Designing a minibinder against a CENP-V/GFA domain-containing protein

A phenylalanine on a loop of the target sits among the side chains of two binder helices, making it the landmark of this site. The target is a CENP-V/GFA domain-containing protein from Gammaproteobacteria, and the binder is a three-helix protein of 77 residues.

Target sequence: MDQANQIEGGCQCGAVRYVVTGDPVVAAICHCSMCRRASAAPSVAWAMYPEGQVRFSKAPLKIYASSPEAQRGFCEVCGTQISFTASFLPGLIDITIGSLDDPEAVPPVLHSWHSKHLSWAEYADTLPRHPKLPPFE

Starting design: SIADAFRRYLPRRIDDYAAAGEPRRGYRELARAYSRARDVLDQPPGKVDPDLADMARMAADVLEEGLKRIKEVIRSQ

Predicted complex (target, then binder):
């Protein structure tokens, strides 16, 4: 069962590799300013997994702690952005969909922080677009 | 969204701790996570990225719900 639902990914240079088993909790395109600056891209597609479903191999991720609570993992050799974790989101790890060997395997289902999207970088999809996070009220 | 995912995921994590006979360990994890969210939220204005603060506020709200849930699990033992 676990092996039938495994997908792989890694950085551009091959120094960092990982395997993901099972389904993500959610997959989303994030337009927030933190993601934009960290990747130098208009937006970033993420797949959020329970930590136990992701196993890293070869070189470890280099960590940038943007705050004491937030960490971004990347390849030290080539710079590929791989992960995001936060101490206030225990047990979860966000993986960049663009670092999967087959990014089509995990299509996003929504846009988060769409209020910060760049007007010249529009997606053609009809997925839900949340200004920040989905409403809780 | 990340908020919806965390809200759905957290009850399952709590149930896993309870099923393993470790609900107090789950409580400590959630309390620690809540404290980390508060560390962000209690910073002076302008000291933290506003998007990080938004995420921390969402996490704190969800964790408060989770803490209530796991306290009830502990009290039922």
């Amino acid at each position: 069962m676990d092996q039938a639902n495994q997908i792989e990914g890694g950085c551009q240079c091959g120094a960092v590799r990982y395997v993901v088993t099972g389904d993500p909790v959610v997959a989303a395109i994030c337009h927030c300013s933190m993601c934009r600056r960290a990747s130098a891209a208009p937006s970033v597609a993420w797949a959020m997994y329970p930590e136990g479903q992701v196993r890293f191999s070869k070189a470890p991720l280099k960590i940038y702690a943007s705050s004491p609570e937030a960490q971004r993992g990347f390849c030290e050799v080539c710079g590929t952005q791989i992960s995001f974790t936060a101490s206030f989101l225990p047990g979860l790890i966000d993986i960049t969909i663009g670092s999967l060997d087959d990014p089509e395997a995990v299509p996003p289902v929504l846009h988060s922080w769409h209020s910060k999207h760049l007007s010249w970088a529009e997606y053609a999809d009809t997925l839900p677009r949340h200004p920040k996070l989905p409403p809780f009220e | 969204s990340i908020a919806d995912a965390f809200r759905r995921y957290l009850p399952r994590r709590i149930d896993d701790y309870a099923a393993a006979g470790e609900p107090r360990r789950g409580y400590r994890e959630l309390a620690r996570a809540y404290s980390r969210a508060r560390d962000v939220l209690d910073q002076p204005p302008g000291k933290v990225d506003p998007d990080l603060a938004d995420m921390a506020r969402m996490a704190a709200d969800v964790l408060e719900e989770g803490l209530k849930r796991i306290k009830e699990v502990i009290r039922s033992q």

In the starting design, binder helices 2 and 3 meet that phenylalanine, target Phe88. Helix 3 also reaches target Met34 and Trp113, while helix 1 lies along target Val25, Val26 and Leu92. Every structure and outcome here is a computer model's reading of the interface, with nothing measured at the bench. Each candidate makes one or more replacements in the working design, meaning the best binder so far.

1. What does R36K, in helix 2, do to the starting design? Prediction: The candidate is expected to be a comparable binder, so Arg36 stays. Lysine rests against target Ser87 just as arginine does. Both are long and positively charged, and this contact does not appear to need arginine's guanidinium group.

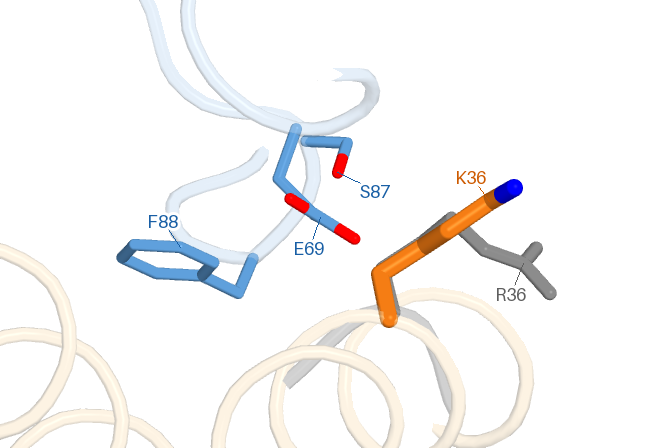
R36K is shown near target Glu69, Ser87 and Phe88, with the old side chain gray, the new one orange and the target's residues blue. The close-ups each come from a single predicted structure, whose polar contacts are dashed; the description keeps to bonds found in a majority of the models.

2. How does helix 3 take D51Y? Prediction: Expected binding is about the same, and the replacement is not kept. Binder Asp51 hydrogen-bonds to target Ser33 and Trp113 and forms a salt bridge with target Lys116. Tyrosine gives up these bonds, still touches target Cys32 and Trp113, and adds Cys30 and Met34. Nearby, binder Asp54 trades its salt bridge with target Lys132 for hydrogen bonds to target Trp113 and the Leu133 backbone. The gains and losses may roughly cancel.

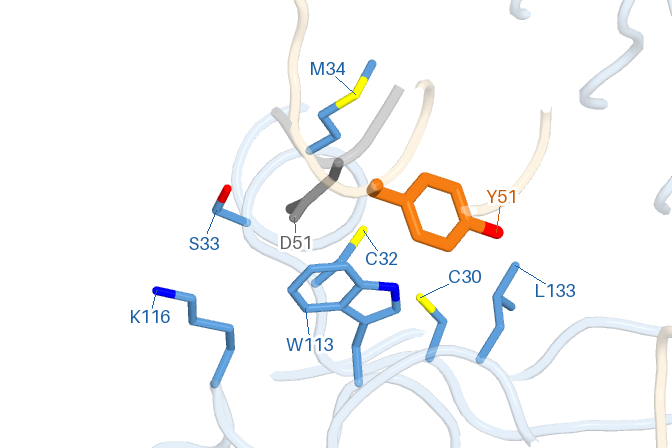
D51Y is shown with target Cys30, Cys32, Ser33, Met34, Trp113 and Lys116.

3. What follows from R7Q in helix 1? Prediction: Neither a stronger nor a weaker binder is expected, leaving the working design unchanged. Arginine and glutamine both lie against target Phe136, which suggests that the positive charge contributes little here.

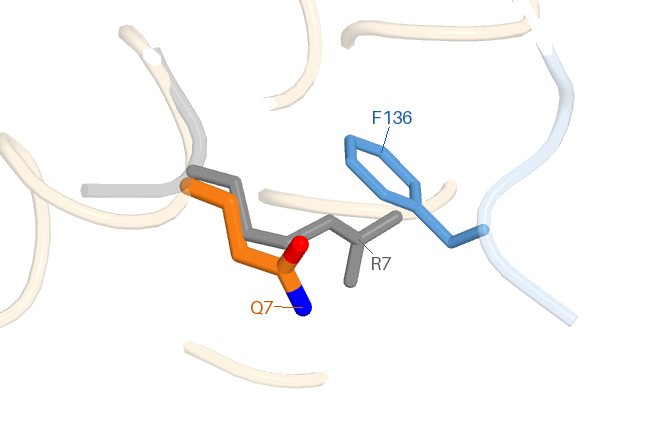
R7Q appears beside target Phe136.

4. How does the binder fare with A59R in helix 3? Prediction: It is expected to be a much weaker binder, and Ala59 remains. The alanine's methyl group meets target Phe88, whereas with arginine the binder cannot be placed reliably on the target. A long, charged side chain probably has no room beside the ring.

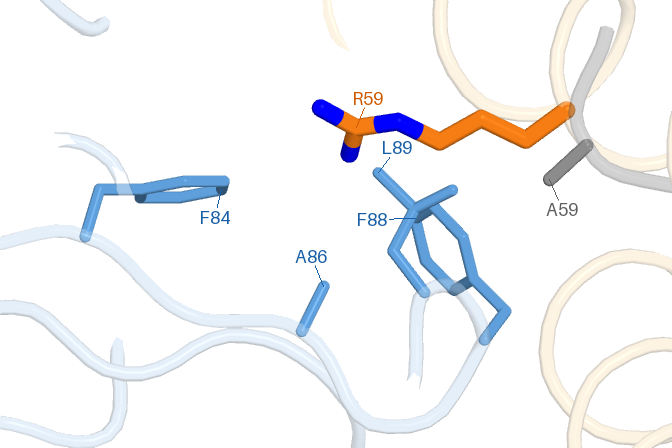
A59R is shown with target Phe84, Ala86, Phe88 and Leu89.

5. What comes of S1F/D54M, at the N-terminus and in helix 3? Prediction: A weaker binder is expected, so neither replacement is kept. Binder Ser1 touches target Pro134, while phenylalanine meets target Leu110 instead. Methionine at binder position 54 lies against target Trp113, Lys132 and Leu133 but cannot form aspartate's salt bridge with that lysine. Either replacement, or both, could be responsible.

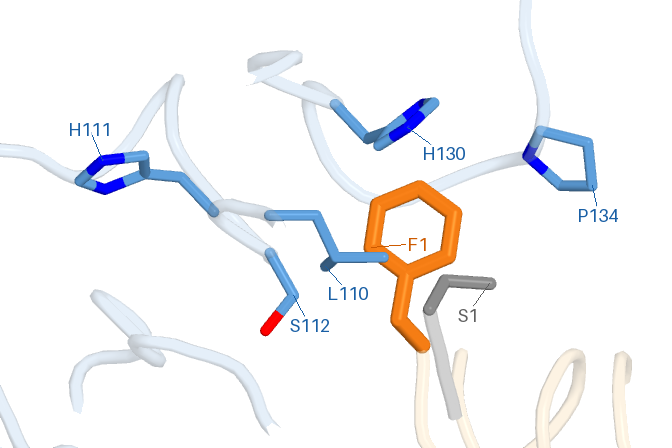
S1F appears near target Leu110, His130 and Pro134.

6. What is the effect of A5T in helix 1? Prediction: This candidate is expected to be a far weaker binder and is set aside. Alanine and threonine both touch target Val25 and Val26, so the contacts do not explain the drop. Threonine's branched, partly polar side chain may fit poorly against the valines, and it generally favors a helix less than alanine does.

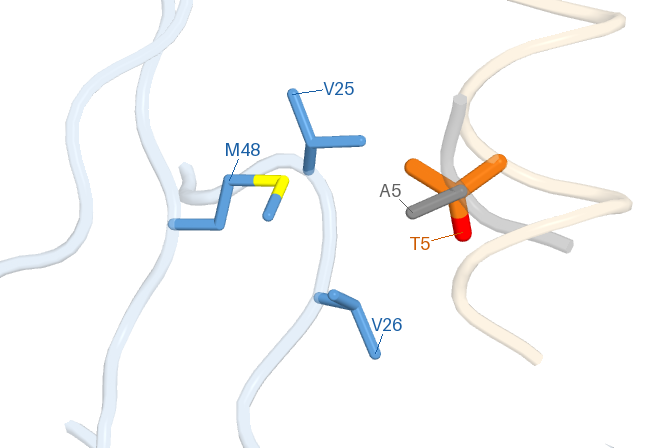
A5T is shown with target Val25, Val26 and Met48.

7. How does E29L in helix 2 compare? Prediction: Leucine is expected to give a weaker binder, so Glu29 stays. The glutamate rests against target Pro90, which leucine only grazes. Binder Leu52 gains contact with target Ala70, while binder Ser1 leaves target Pro134. Greater hydrophobicity apparently does not make up for the looser fit against the proline.

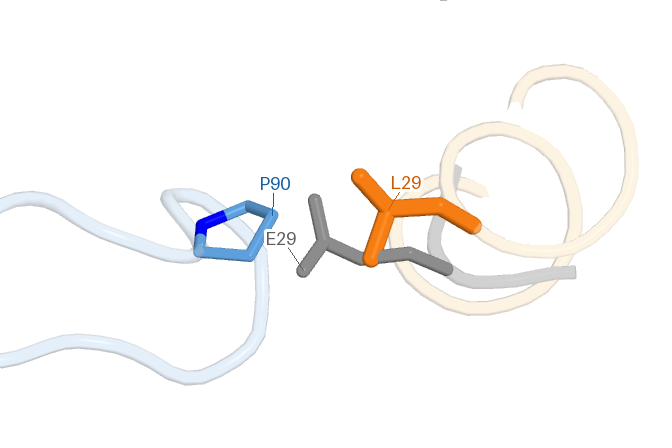
E29L appears beside target Pro90.

8. What happens with F6P in helix 1? Prediction: The expected result is a weaker binder, and Phe6 is retained. Its ring lies against target Leu89 and Leu92, a good hydrophobic match. Proline touches target Phe136 instead, and binder Ser1 loses target Pro134. Leaving the leucines probably costs something, as may proline's tendency to disrupt a helix.

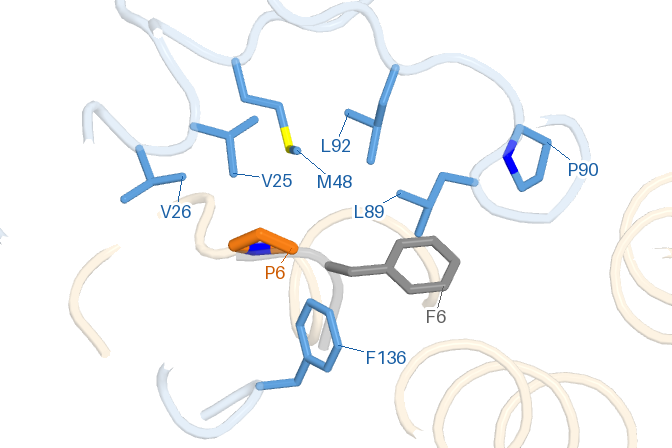
F6P is shown with target Leu89, Pro90, Leu92 and Phe136.

9. What does the helix 2 pair A33T/V40R do? Prediction: It is expected to make a much weaker binder and is dropped. In the working design, binder Ala33 sits against target Phe88 and Pro90, and binder Val40 against target Glu69. The candidate has no dependable modelled position on the target. Threonine could crowd the loop, or arginine could fit badly despite the opposite charge nearby, but the pair cannot separate these possibilities.

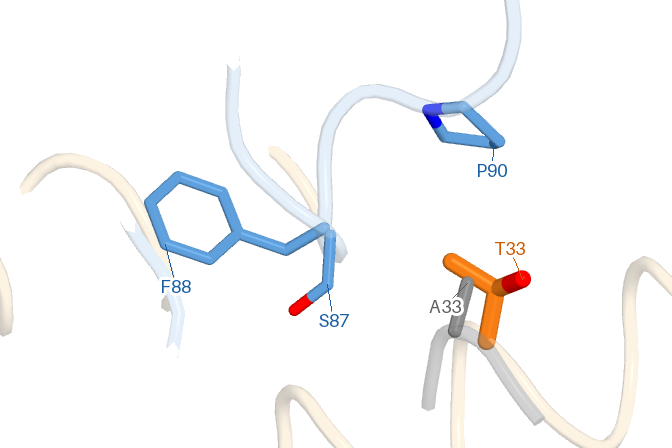
A33T appears near target Ser87, Phe88 and Pro90.

10. What changes with I2Y, early in helix 1? Prediction: A binder of similar strength is expected, so Ile2 stays. Tyrosine keeps isoleucine's contact with target Leu133, reaches target Val26 and Met48, and hydrogen-bonds to target Asp94. Why this brings no benefit is unclear, but it shows that added contacts need not improve a design.

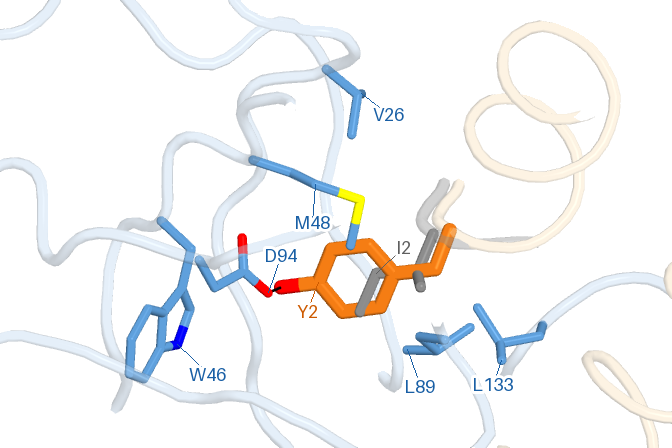
I2Y is shown with target Val26, Met48, Asp94 and Leu133.

11. How does helix 2 respond to A37M? Prediction: A far weaker binder is expected, and the working design keeps Ala37. The alanine lies directly against target Phe88, and with methionine the modelled complex becomes uncertain. Methionine often suits aromatic neighbors, so the likely problem is its size.

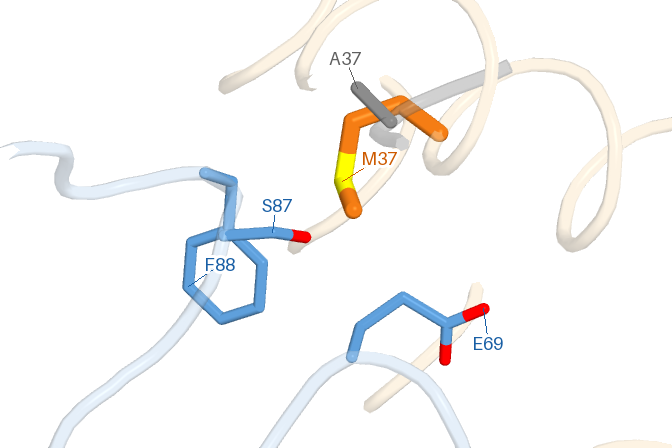
A37M appears with target Glu69, Ser87 and Phe88.

12. What does D54E do in helix 3? Prediction: The candidate is expected to be an equivalent binder and is not carried forward. Glutamate preserves aspartate's salt bridge with target Lys132 and also leans on target Trp113. The extra methylene group seems to be tolerated without adding much.

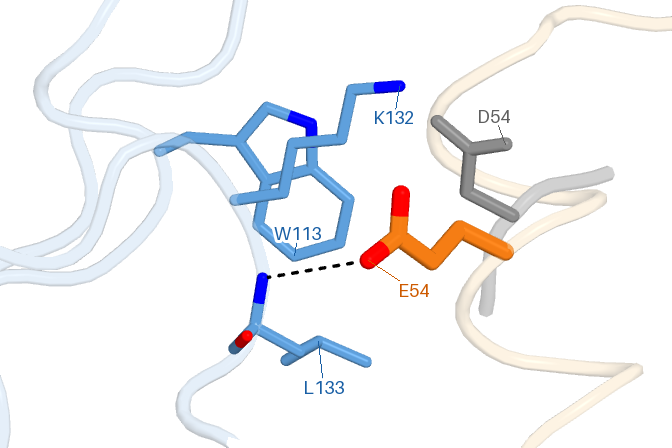
D54E is shown with target Trp113, Lys132 and Leu133.

13. How does the helix 3 pair L52F/D54N fare? Prediction: This is expected to be a stronger binder, and it becomes the working design. Binder Phe52 keeps leucine's contacts with target Met34 and Phe88 and extends to target Ala70. Binder Asn54 gives up the salt bridge with target Lys132, but touches target Trp113 and hydrogen-bonds to the backbone of target Leu133. The ring may fill its space better, and asparagine's amide can donate a hydrogen bond as a carboxylate cannot. Neither replacement is tested alone, so the credit belongs to the pair.

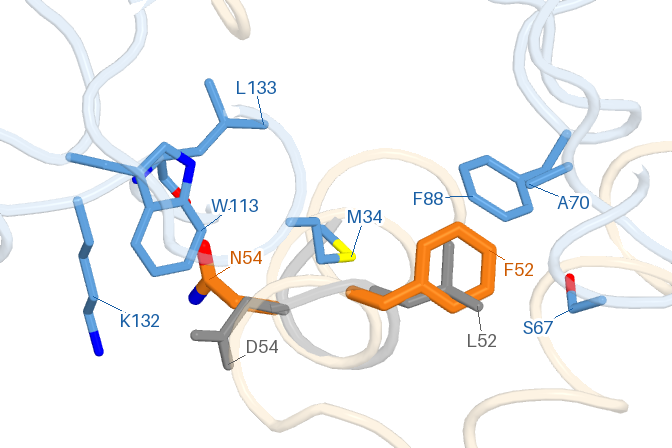
L52F/D54N appears with target Met34, Ala70, Phe88, Trp113, Lys132 and Leu133.

14. What follows from Y27E/K68V, in helices 2 and 3? Prediction: Expected binding is essentially unchanged, and neither replacement is adopted. Neither position has a consistent contact with the target before or after, which probably explains why such different chemistry matters so little.

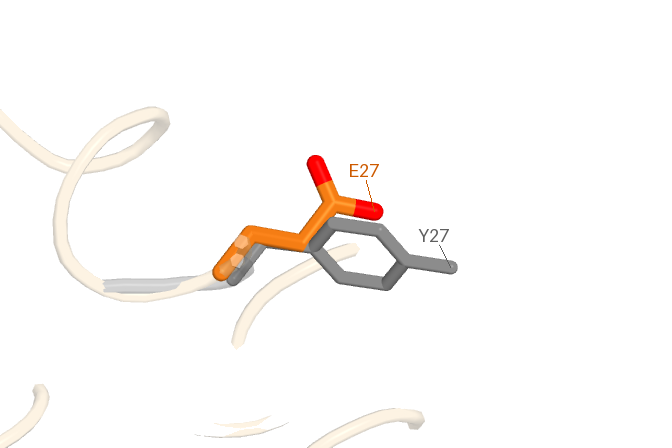
Y27E is shown with no target residue close enough to be drawn.

15. What is the effect of V40Y in helix 2? Prediction: Tyrosine is expected to make a weaker binder, so Val40 remains. Both side chains touch target Glu69. Binder Asp39 is no longer close to that like charge, which should help, but binder Met55 loses its contact with target Phe84. The bulky ring may shift the binder enough to loosen hydrophobic packing elsewhere.

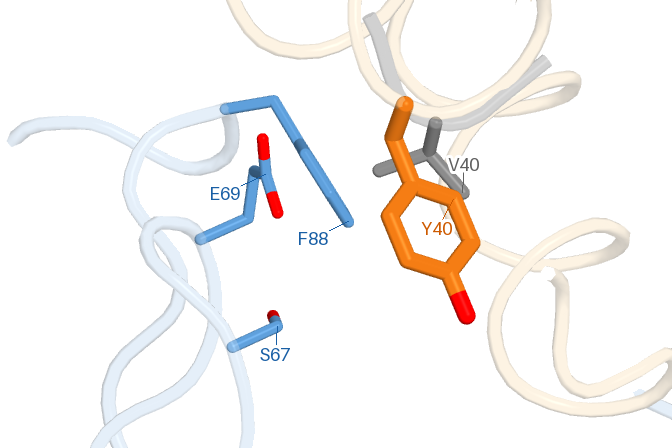
V40Y appears near target Ser67, Glu69 and Phe88.

16. What comes of V40K/L63M, in helices 2 and 3? Prediction: The pair is expected to give a much weaker binder and is discarded. Binder Val40 touches target Glu69 and binder Leu63 touches target Phe88, but the candidate yields no trustworthy arrangement to compare. As in candidate 9, a long positive side chain at position 40 accompanies a large drop, though again a second replacement could be the cause.

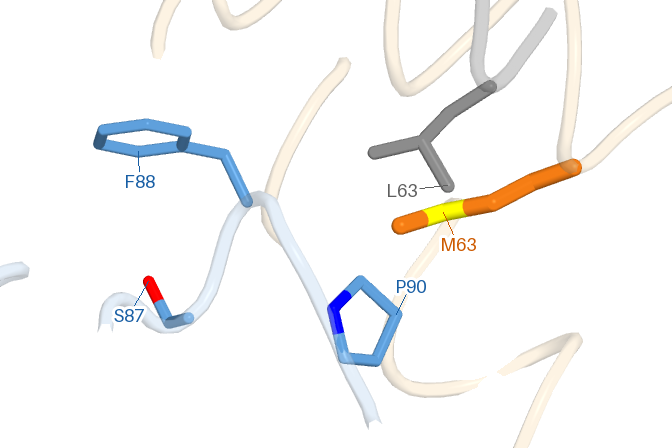
L63M is shown with target Ser87, Phe88 and Pro90.

17. How does L63V in helix 3 compare? Prediction: A stronger binder is expected, and Val63 joins Phe52 and Asn54 in the working design. Leucine lies against target Phe88, while the shorter valine only brushes it. Elsewhere, binder Asn54 gains a hydrogen bond to target Trp113, and binder Ala3 and Ala5 meet target Pro134 and Val25 respectively, although binder Arg13 eases away from target Pro90. Less bulk beside the ring may let the rest of the interface settle.

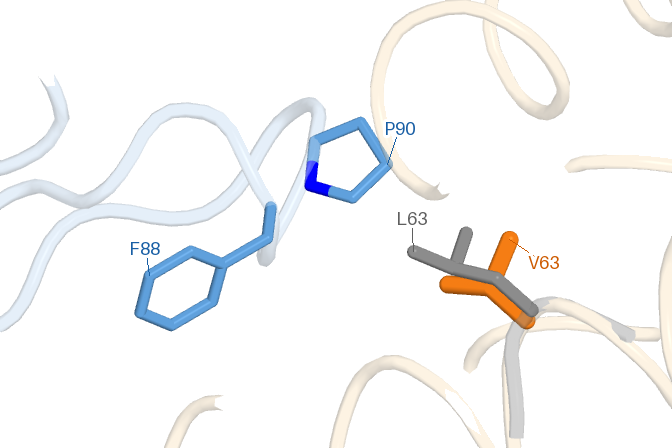
L63V appears beside target Phe88 and Pro90.

18. What happens with R13K in helix 1? Prediction: It is expected to be a weaker binder, so Arg13 is kept. Both side chains make only glancing contact with target Pro90 and Gly91, and both are positive. The contacts leave this result unexplained.

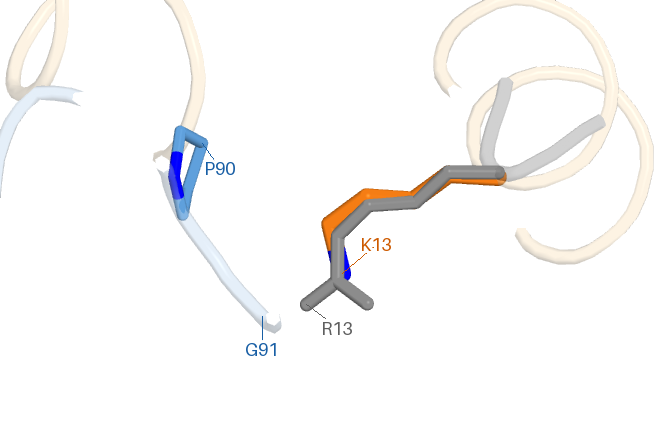
R13K is shown near target Pro90 and Gly91.

19. What does E29G do in helix 2? Prediction: With glycine, a far weaker binder is expected, and the working design stands. Contact with target Pro90 disappears. Binder Tyr9 also loses its hydrogen bond to the backbone of target Gly91, although binder Asp51 gains one to target Trp113. Taken with E29L, this suggests that the penalty grows as contact with the proline fades, and glycine may also destabilize the helix.

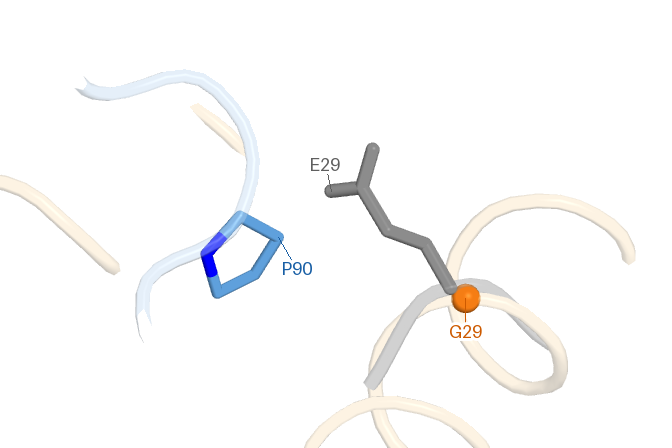
E29G appears beside target Pro90.

The best design overall is candidate 17, which carries L52F/D54N/L63V and is expected to be a much stronger binder than the starting design.

Final design: SIADAFRRYLPRRIDDYAAAGEPRRGYRELARAYSRARDVLDQPPGKVDPDFANMARMAADVVEEGLKRIKEVIRSQ

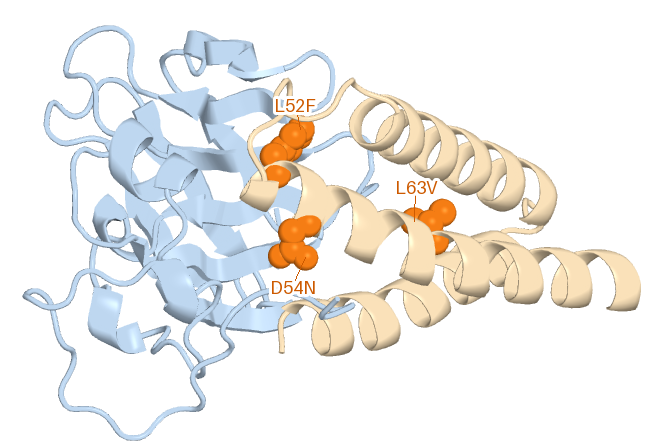
The whole final complex is shown with the target pale blue, the binder pale orange and the side chains that differ from the start as orange spheres.

Against this target, the predictions favor a close but uncrowded fit around target Phe88. Binder Ala33, Ala37, Ala56 and Ala59 line the ring, with Val40, Phe52 and Met55 supplying larger hydrophobic surfaces. At binder position 63, valine is preferred to leucine. Binder Phe52 and Asn54 are favored as a pair, placing an aromatic ring by target Met34 and Ala70 and a hydrogen-bonding amide by target Trp113 and Leu133.

Elsewhere, the predictions favor a small binder Ala5 against target Val25 and Val26, a hydrophobic binder Phe6 against target Leu89 and Leu92, and binder Glu29 and Arg13 near target Pro90. Binder Tyr9 adds a hydrogen bond to the target backbone, though no replacement tests its value. Binder positions 2, 7, 36 and 51 tolerate the alternatives tried, as do 27 and 68 away from the interface.

The predictions argue against long side chains at binder positions 37 and 59, threonine at 5, proline at 6, lysine at 13, leucine or glycine at 29, and tyrosine at 40. Arginine and lysine at 40 also call for caution, although that evidence comes only from paired replacements.